Tuning a nanobody against a Burkholderia acetyltransferase

The target is a putative GCN5-like N-acetyltransferase from Burkholderia, possibly just one domain of it. The site spans its N-terminal segment and first strand, neighboring strands and loops, and nearby helices.

Target sequence: MKTSGILICELRSSDHVTIALLLQQLGYRTTPALVLQKIEAMLPSPMDEITVASVREEVIGSISLHVLPLFHVAGSLGRITSMVVDERYRGNGVGNALIDAAEHWFRQVGCVRLEVTSGDHRQAAHPSTSAMVS

Starting nanobody: EVQLVESGGGLVQPGGSLRLSCAASGSRSGIRGMAWYRQAPGKGRELVAGIISKGITNYADSVKGRFTISRDNAKNTLYLQMNSLRPEDTAVYYCAFEQRYVGLPEPPTYWGQGTLVTVSS

Structure prediction before any mutation:
């Protein structure tokens, strides 16, 4: 499968159906309605972001980003709680590109520490050690 | 392919105002966001203002408080409201749109053709 033309871009609300299907590929019990509910809560929030990967207007991956306060330092914690890539596109650098975009966004919004929520059942790319300290 | 069309430039007196628009044609917004740059005669291109998702903005020190960047995501359009214009704001203004593709380590920047802003008494 060629990777040319895979764009890292912003979420649209209408992507909820495809994102639910991607999560179901990983074995999560979720529905388009639940995903839409979460997207609608995140879209107006300045502390939350969703980035997608698309090819020819179709979403083939997504990553969810959250900014959390820290009591003991200036700056914030960036947290990734979900990353999913269509099984046909795994191993083609999509996951790394989503993480790179996330790190860029977290830096732009003032995060000084990045974390990935554990519990992903696949061997996802490990977060870089620099993402844990910066 | 993304195409960008700027409009709204022109001749204005010092202290005046202009509003620049940049219509982007294409499918989805890039993750790095949108920006306005300007290039005065004999000088390099410089960042004027940028905006990323959720309305987070940044401005060059020389325009803070006078210029406001905004975007309309539904229309995929970028705006620059320029108030209290000064002769040193005279330049060709370019909108820029960054899109990130898998496998490209440097995101390509797409530029419009530019719109001339002249501020003179």
């Amino acid at each position: 499968m060629k990777t040319s033309g895979i764009l890292i871009c912003e979420l649209r609300s209408s992507d909820h159906v495809t994102i639910a299907l991607l999560l179901q590929q990983l074995g999560y019990r979720t529905t388009p309605a639940l995903v839409l509910q979460k997207i609608e809560a995140m879209l107006p929030s300045p502390m939350d972001e969703i980035t997608v990967a698309s090819v020819r207007e179709e979403v083939i991956g997504s990553i969810s980003l959250h900014v959390l306060p820290l009591f003991h330092v200036a700056g914030s914690l960036g947290r990734i709680t979900s990353m999913v890539v269509d099984e046909r596109y795994r191993g083609n650098g999509v996951g790394n590109a989503l993480i790179d975009a996330a790190e860029h966004w977290f830096r732009q919004v003032g995060c000084v520490r990045l974390e990935v929520t554990s519990g992903d059942h696949r061997q996802a790319a490990h977060p870089s050690t620099s993402a844990m300290v910066s | 392919e993304v195409q960008l069309v700027e409009s709204g430039g022109g001749l204005v007196q010092p202290g005046g105002s202009l509003r620049l628009s940049c219509a982007a044609s294409g499918s989805r917004s890039g993750i790095r966001g949108m920006a306005w740059y300007r290039q005065a005669p004999g000088k390099g291109r410089e960042l004027v203002a940028g905006i990323i998702s959720k309305g987070i903005t940044n401005y060059a020190d020389s325009v803070k408080g006078r210029f406001t960047i905004s975007r309309d995501n539904a229309k995929n359009t970028l705006y620059l409201q320029m108030n209290s214009l000064r002769p040193e704001d005279t330049a060709v203004y370019y909108c820029a749109f960054e899109q990130r593709y898998v496998g490209l380590p440097e995101p390509p920047t797409y530029w419009g053709q530019g719109t001339l802003v002249t501020v003179s008494s």

Numbering is sequential along each chain, with no antibody scheme. All structures and binding effects here are computed, and none has been measured. Each variant is built on the working design, meaning the best so far, and compared with it.

The first variant changes the nanobody's G to D at position 30 in CDR1 and I to P at position 52 in CDR2. G30 grazes target I8 and E10, and I52 rests on target Q108. The predicted effect is strongly negative, and no reliable pose emerges. Aspartate may repel E10, or proline may distort CDR2.

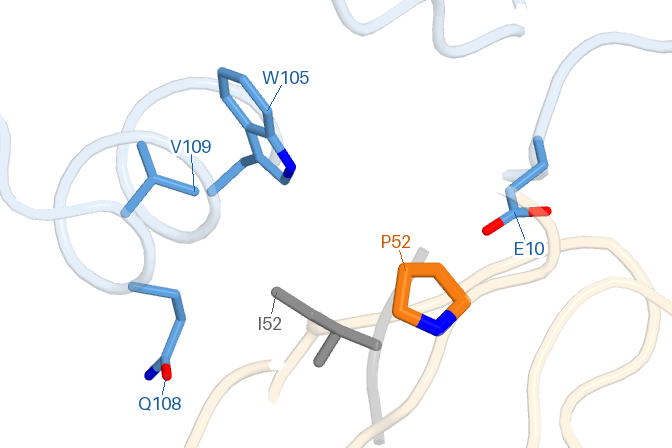
I to P at position 52 near target E10, W105, Q108 and V109, with the old side chain gray, the new one orange and target residues blue. Here and below, any dashes link polar atoms that lie close in one sampled model; the text counts only contacts that most of the models share.

Next come S to F at position 29 in CDR1 and R to G at position 100 in CDR3. The old residues make backbone hydrogen bonds with target E10 and I8, respectively. The predicted effect is very negative, leaving the binder's placement uncertain. A bulky ring or a flexible glycine could each upset that backbone pairing.

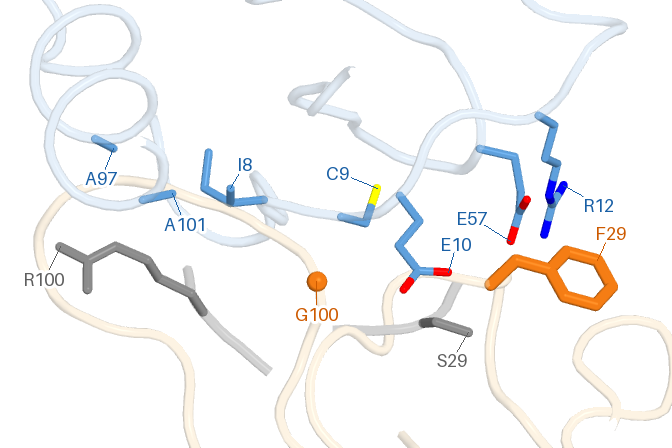
R to G at position 100 and S to F at position 29, overlaid on the earlier pose near target I8, E10 and R12.

Now take R to F at position 32 in CDR1, where arginine only brushes target H104 and Q108. The predicted effect is positive, and F32 enters the working design. The ring lies against target I8 and A101, a nonpolar patch that probably suits it better than a charged group.

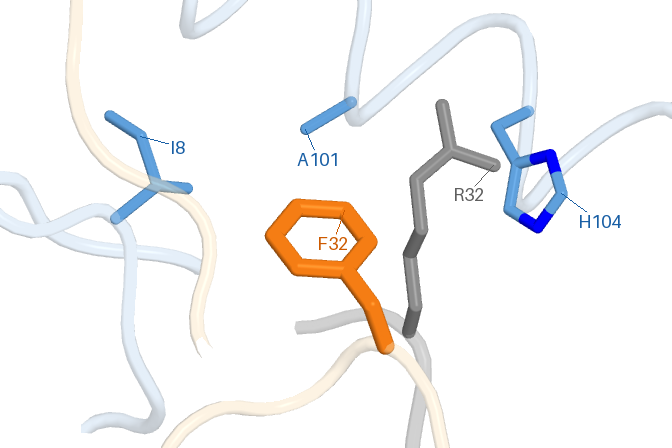
R to F at position 32, with target I8, A101 and H104.

Another variant pairs R to L at position 28 in CDR1 with K to R at position 54 in CDR2. R28 forms a salt bridge with target D15 and hydrogen-bonds to the E10 backbone, despite the like charge of nearby target R12. K54 hydrogen-bonds to the backbone of target M42, L43, S45 and D48. The predicted effect is sharply negative, with no dependable pose. Leucine cannot form the salt bridge, and arginine's broad tip may not fit where lysine's compact one does.

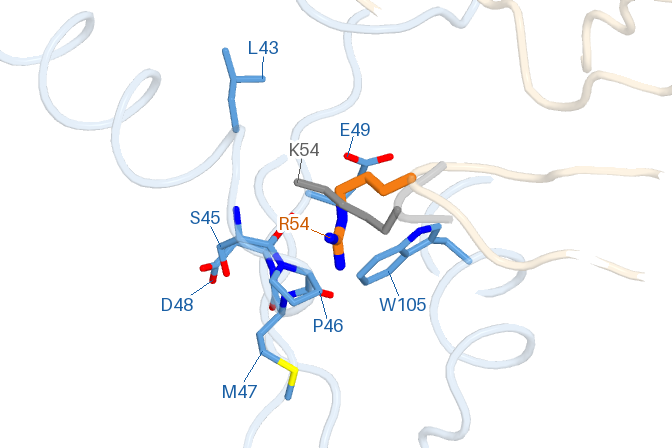
K to R at position 54, overlaid on the earlier pose near target L43, S45, D48 and E49.

S to Y at position 53 in CDR2 arrives with P to R at position 108 in CDR3. S53 hydrogen-bonds to target E49 and W105, while P108 has no lasting contact. Here the predicted effect is positive, and both are kept. Y53 sits against target E49, H104 and W105 and hydrogen-bonds to H104, though K54 loses touch with target P46. The added aromatic surface is the likelier cause, since R108 stays off the target, but neither mutation is tested alone.

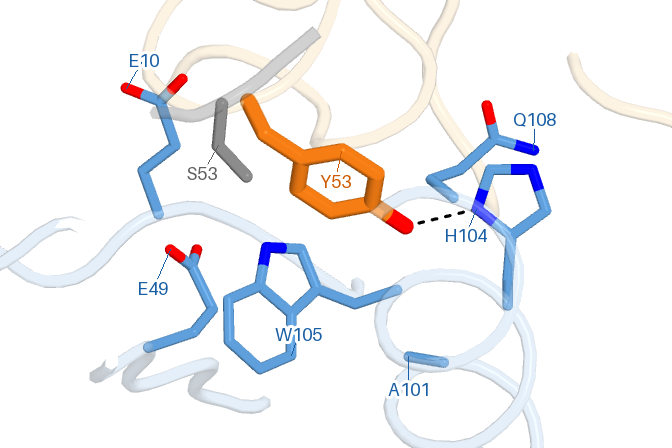
S to Y at position 53, with target E49, H104 and W105.

Consider R to F at position 28 with Y to G at position 101 in CDR3. R28 holds target D15 and E10, and Y101 leans on target L7. A large negative predicted effect follows. The pose shifts, F28 finds no stable contact, G101 only skims target I6 to I8, and binder V102 leaves I8. Weakening both loops' hold probably outweighs a new hydrogen bond from binder S29 to target E57.

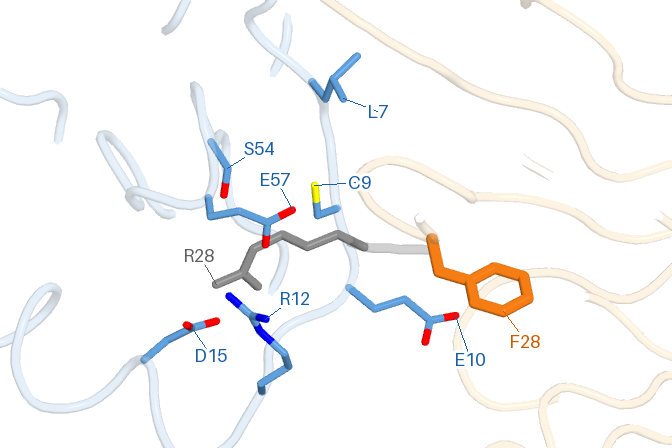
R to F at position 28, with target E10, R12 and D15.

Q to F at position 99 in CDR3 replaces a side chain resting on target L7. The predicted effect is negative. F99 touches the same leucine, so the contacts do not explain the drop.

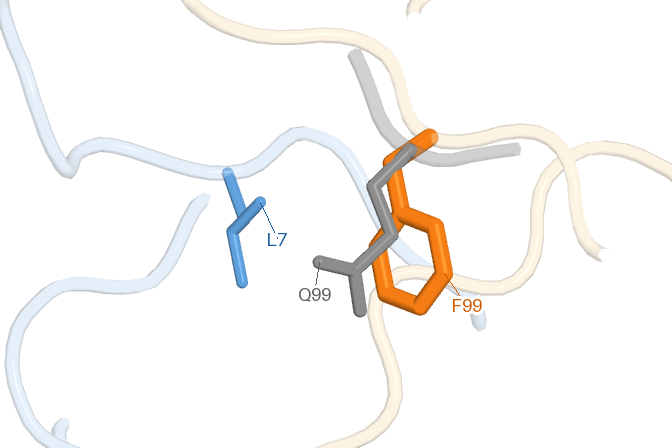
Q to F at position 99, beside target L7.

The next pair is R to Y at position 28 and F to Q at position 32. R28 has its salt bridge, and F32 now lies against target H104. This gives a negative predicted effect. Y28 makes no consistent contact and Q32 only grazes target I8, C9 and T51, so both losses may contribute.

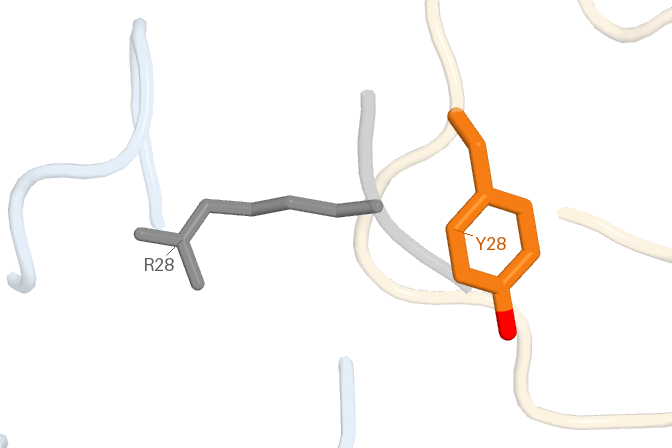
R to Y at position 28, with the old binder overlaid on the new pose and no target residue near enough to draw.

In CDR3, R to F at position 100 goes with Y to L at position 101. R100 pairs with the backbone of target I8, and Y101 contacts target L7. The predicted effect is negative. Both interactions survive, and F100 adds packing against target I8, D100, A101 and H104. However, binder Y53 loses target H104 and W105, which binder E98 and F32 pick up, respectively. The new ring may be displacing a better arrangement.

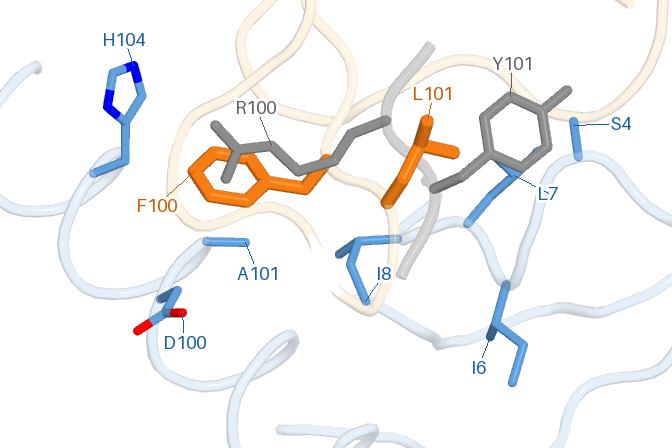
R to F at position 100 and Y to L at position 101, with target L7, I8, A101 and H104.

In CDR2, K to H at position 54 accompanies I to A at position 56. K54 binds the target backbone around M42 to D48, while I56 lightly touches target Q108 and V109. The predicted effect is heavily negative. H54 merely brushes target E49, A56 loses contact, and Y53 gives up its hydrogen bond to target H104. Histidine, shorter and mostly neutral, probably cannot replace lysine among those backbone oxygens.

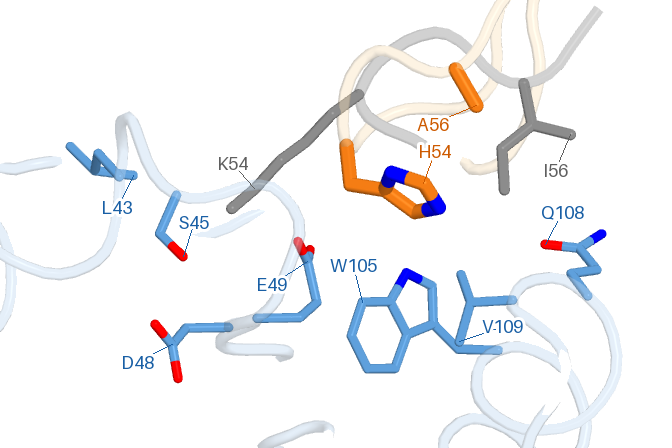
K to H at position 54 and I to A at position 56, with target L43, S45, D48, E49 and V109.

Then come R to E at position 28, the partner of target D15, and G to H at position 30, which grazes target I8 and E10. The predicted effect comes out negative. H30 reaches target C9, R12, S54 and E57 and hydrogen-bonds to R12 and D15, while binder S29 and I31 also gain hydrogen bonds. E28 has only a backbone hydrogen bond to E57. These gains apparently cannot replace the arginine.

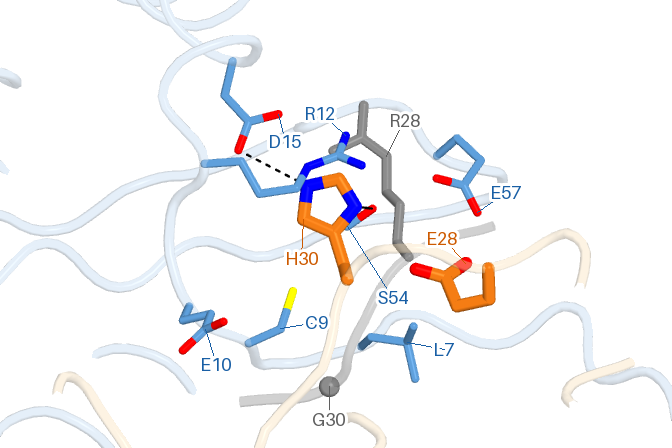
G to H at position 30 and R to E at position 28, with the old binder overlaid on the new pose near target R12, D15 and E57.

R to Y at position 28 is also tried alone, replacing the residue that touches target C9, E10, R12 and D15. Its predicted effect is negative. Y28 again fails to settle on the target. This isolates position 28 and suggests that arginine's reach and charge matter there.

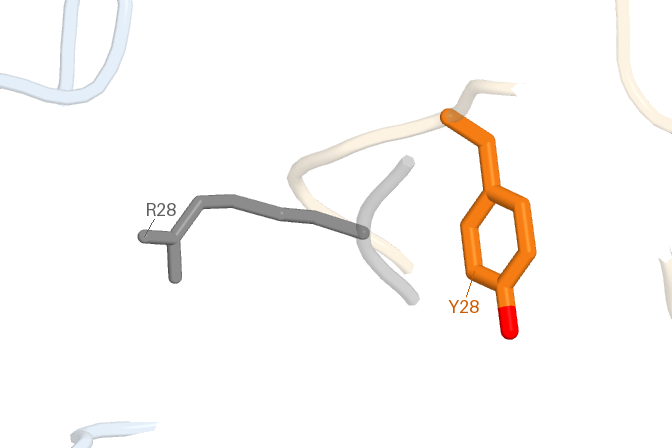
R to Y at position 28 alone, with the old binder overlaid on the new pose and no target residue within drawing range.

Another CDR3 variant makes E to V at position 98 and R to K at position 100. E98 has no regular contact, and R100 pairs with target I8. The predicted effect is positive, so both join the working design. K100 keeps the backbone bond and lies against I8, while V98 remains clear of the target. Arginine also touches I8 in some models, so the contacts offer little explanation.

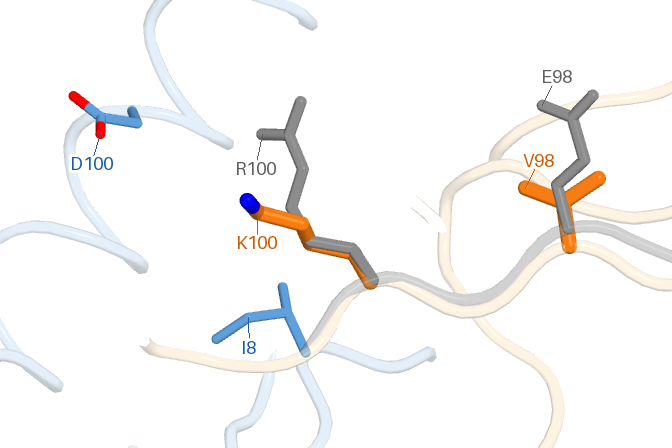
R to K at position 100 and E to V at position 98, with target I8 and D100.

Also in CDR3, Y to E at position 101 comes with T to I at position 109. Y101 rests on target G5 and L7, and T109 makes no persistent contact. The pair has a positive predicted effect and is carried forward. E101 touches target T3 and L7 and hydrogen-bonds to the S4 and G5 backbone, and binder V102 gains a backbone bond to S4. I109 stays away. Glutamate plausibly secures the target's N-terminal loop, though its share is not isolated.

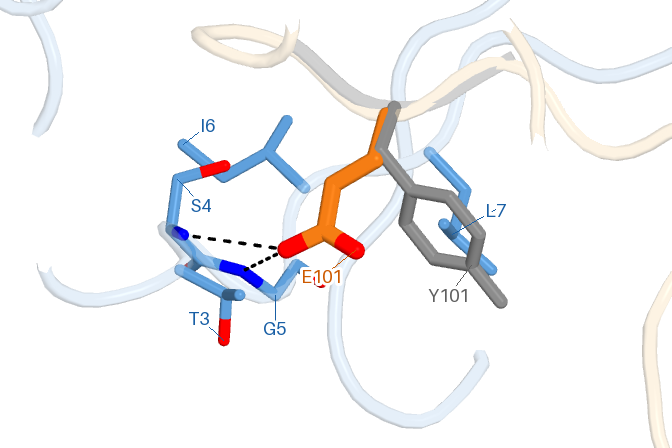
Y to E at position 101, with target T3, S4, G5 and L7.

F to I at position 32 swaps out the ring lying against target H104. The predicted effect is negative. I32 has no reliable contact, suggesting that hydrophobicity is insufficient without the ring's reach and flat face.

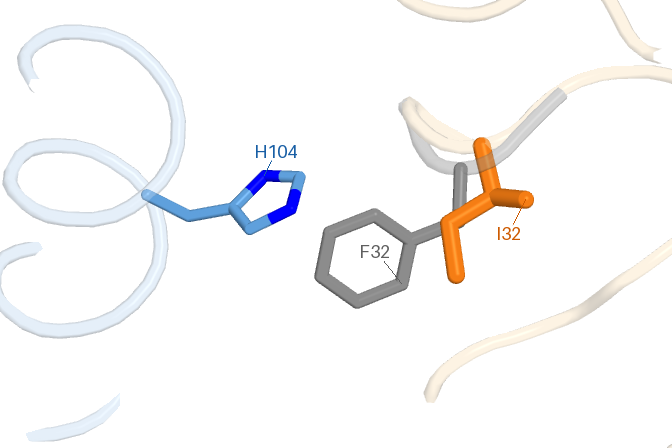
F to I at position 32, beside target H104.

F to N at position 32 is combined with K to R at position 100, residues that touch target H104 and I8, respectively. Together they give a negative predicted effect. N32 loses contact and binder I31 leaves target T51, while R100 preserves lysine's interactions. Losing the ring is the more likely cause.

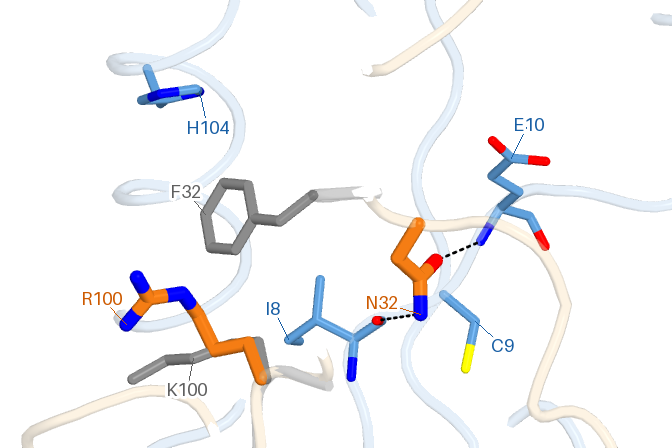
K to R at position 100 and F to N at position 32, with target I8 and H104.

E to R at position 101 reverses the charge of the residue bonded to target S4 and G5. The predicted effect is negative. R101 retains only target L7, and binder V102 loses its bond to S4 and its contact with target G93, while gaining T3. This loop seems to prefer a side chain that can accept its backbone hydrogen bonds.

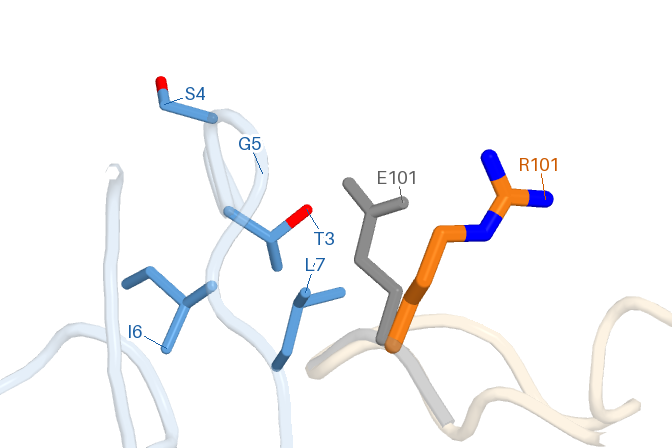
E to R at position 101, with target S4, G5 and L7.

The best design overall carries F32, Y53, V98, K100, E101, R108 and I109. Relative to the start, the predicted effect is strongly positive, and the interface is modelled with confidence.

Final sequence: EVQLVESGGGLVQPGGSLRLSCAASGSRSGIFGMAWYRQAPGKGRELVAGIIYKGITNYADSVKGRFTISRDNAKNTLYLQMNSLRPEDTAVYYCAFVQKEVGLPEPRIYWGQGTLVTVSS

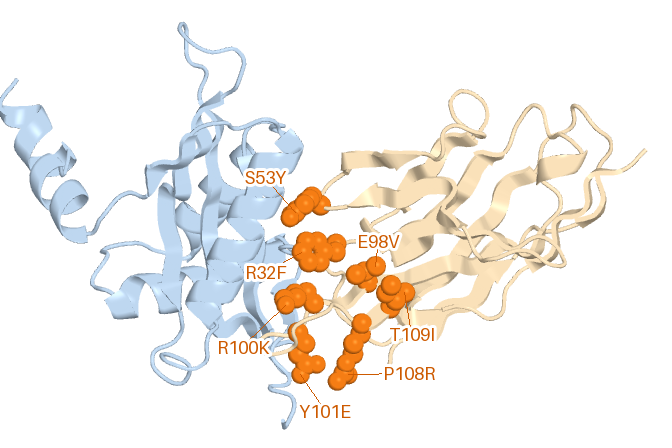
The final complex, with the target pale blue, the binder pale orange and side chains that differ from the start as orange spheres.

The predictions favor a binder that pairs with the target's first strand, using the backbones of binder residues 29, 100 and 102 against target E10, I8 and I6. Binder I31 and V102 add nonpolar packing around I8, and framework R71 forms a salt bridge with E10. The preferred side chains are arginine at 28 for target D15, lysine at 54 for the backbone around target M42 to D48, phenylalanine at 32 and tyrosine at 53 around target H104, and glutamate at 101 for the N-terminal loop. The predictions argue against replacing R28, shrinking F32, or using phenylalanine at 99 or arginine at 101. Replacing K54, or putting proline at 52 or glycine at 100 or 101, also looks risky, though those mutations are tested only in pairs.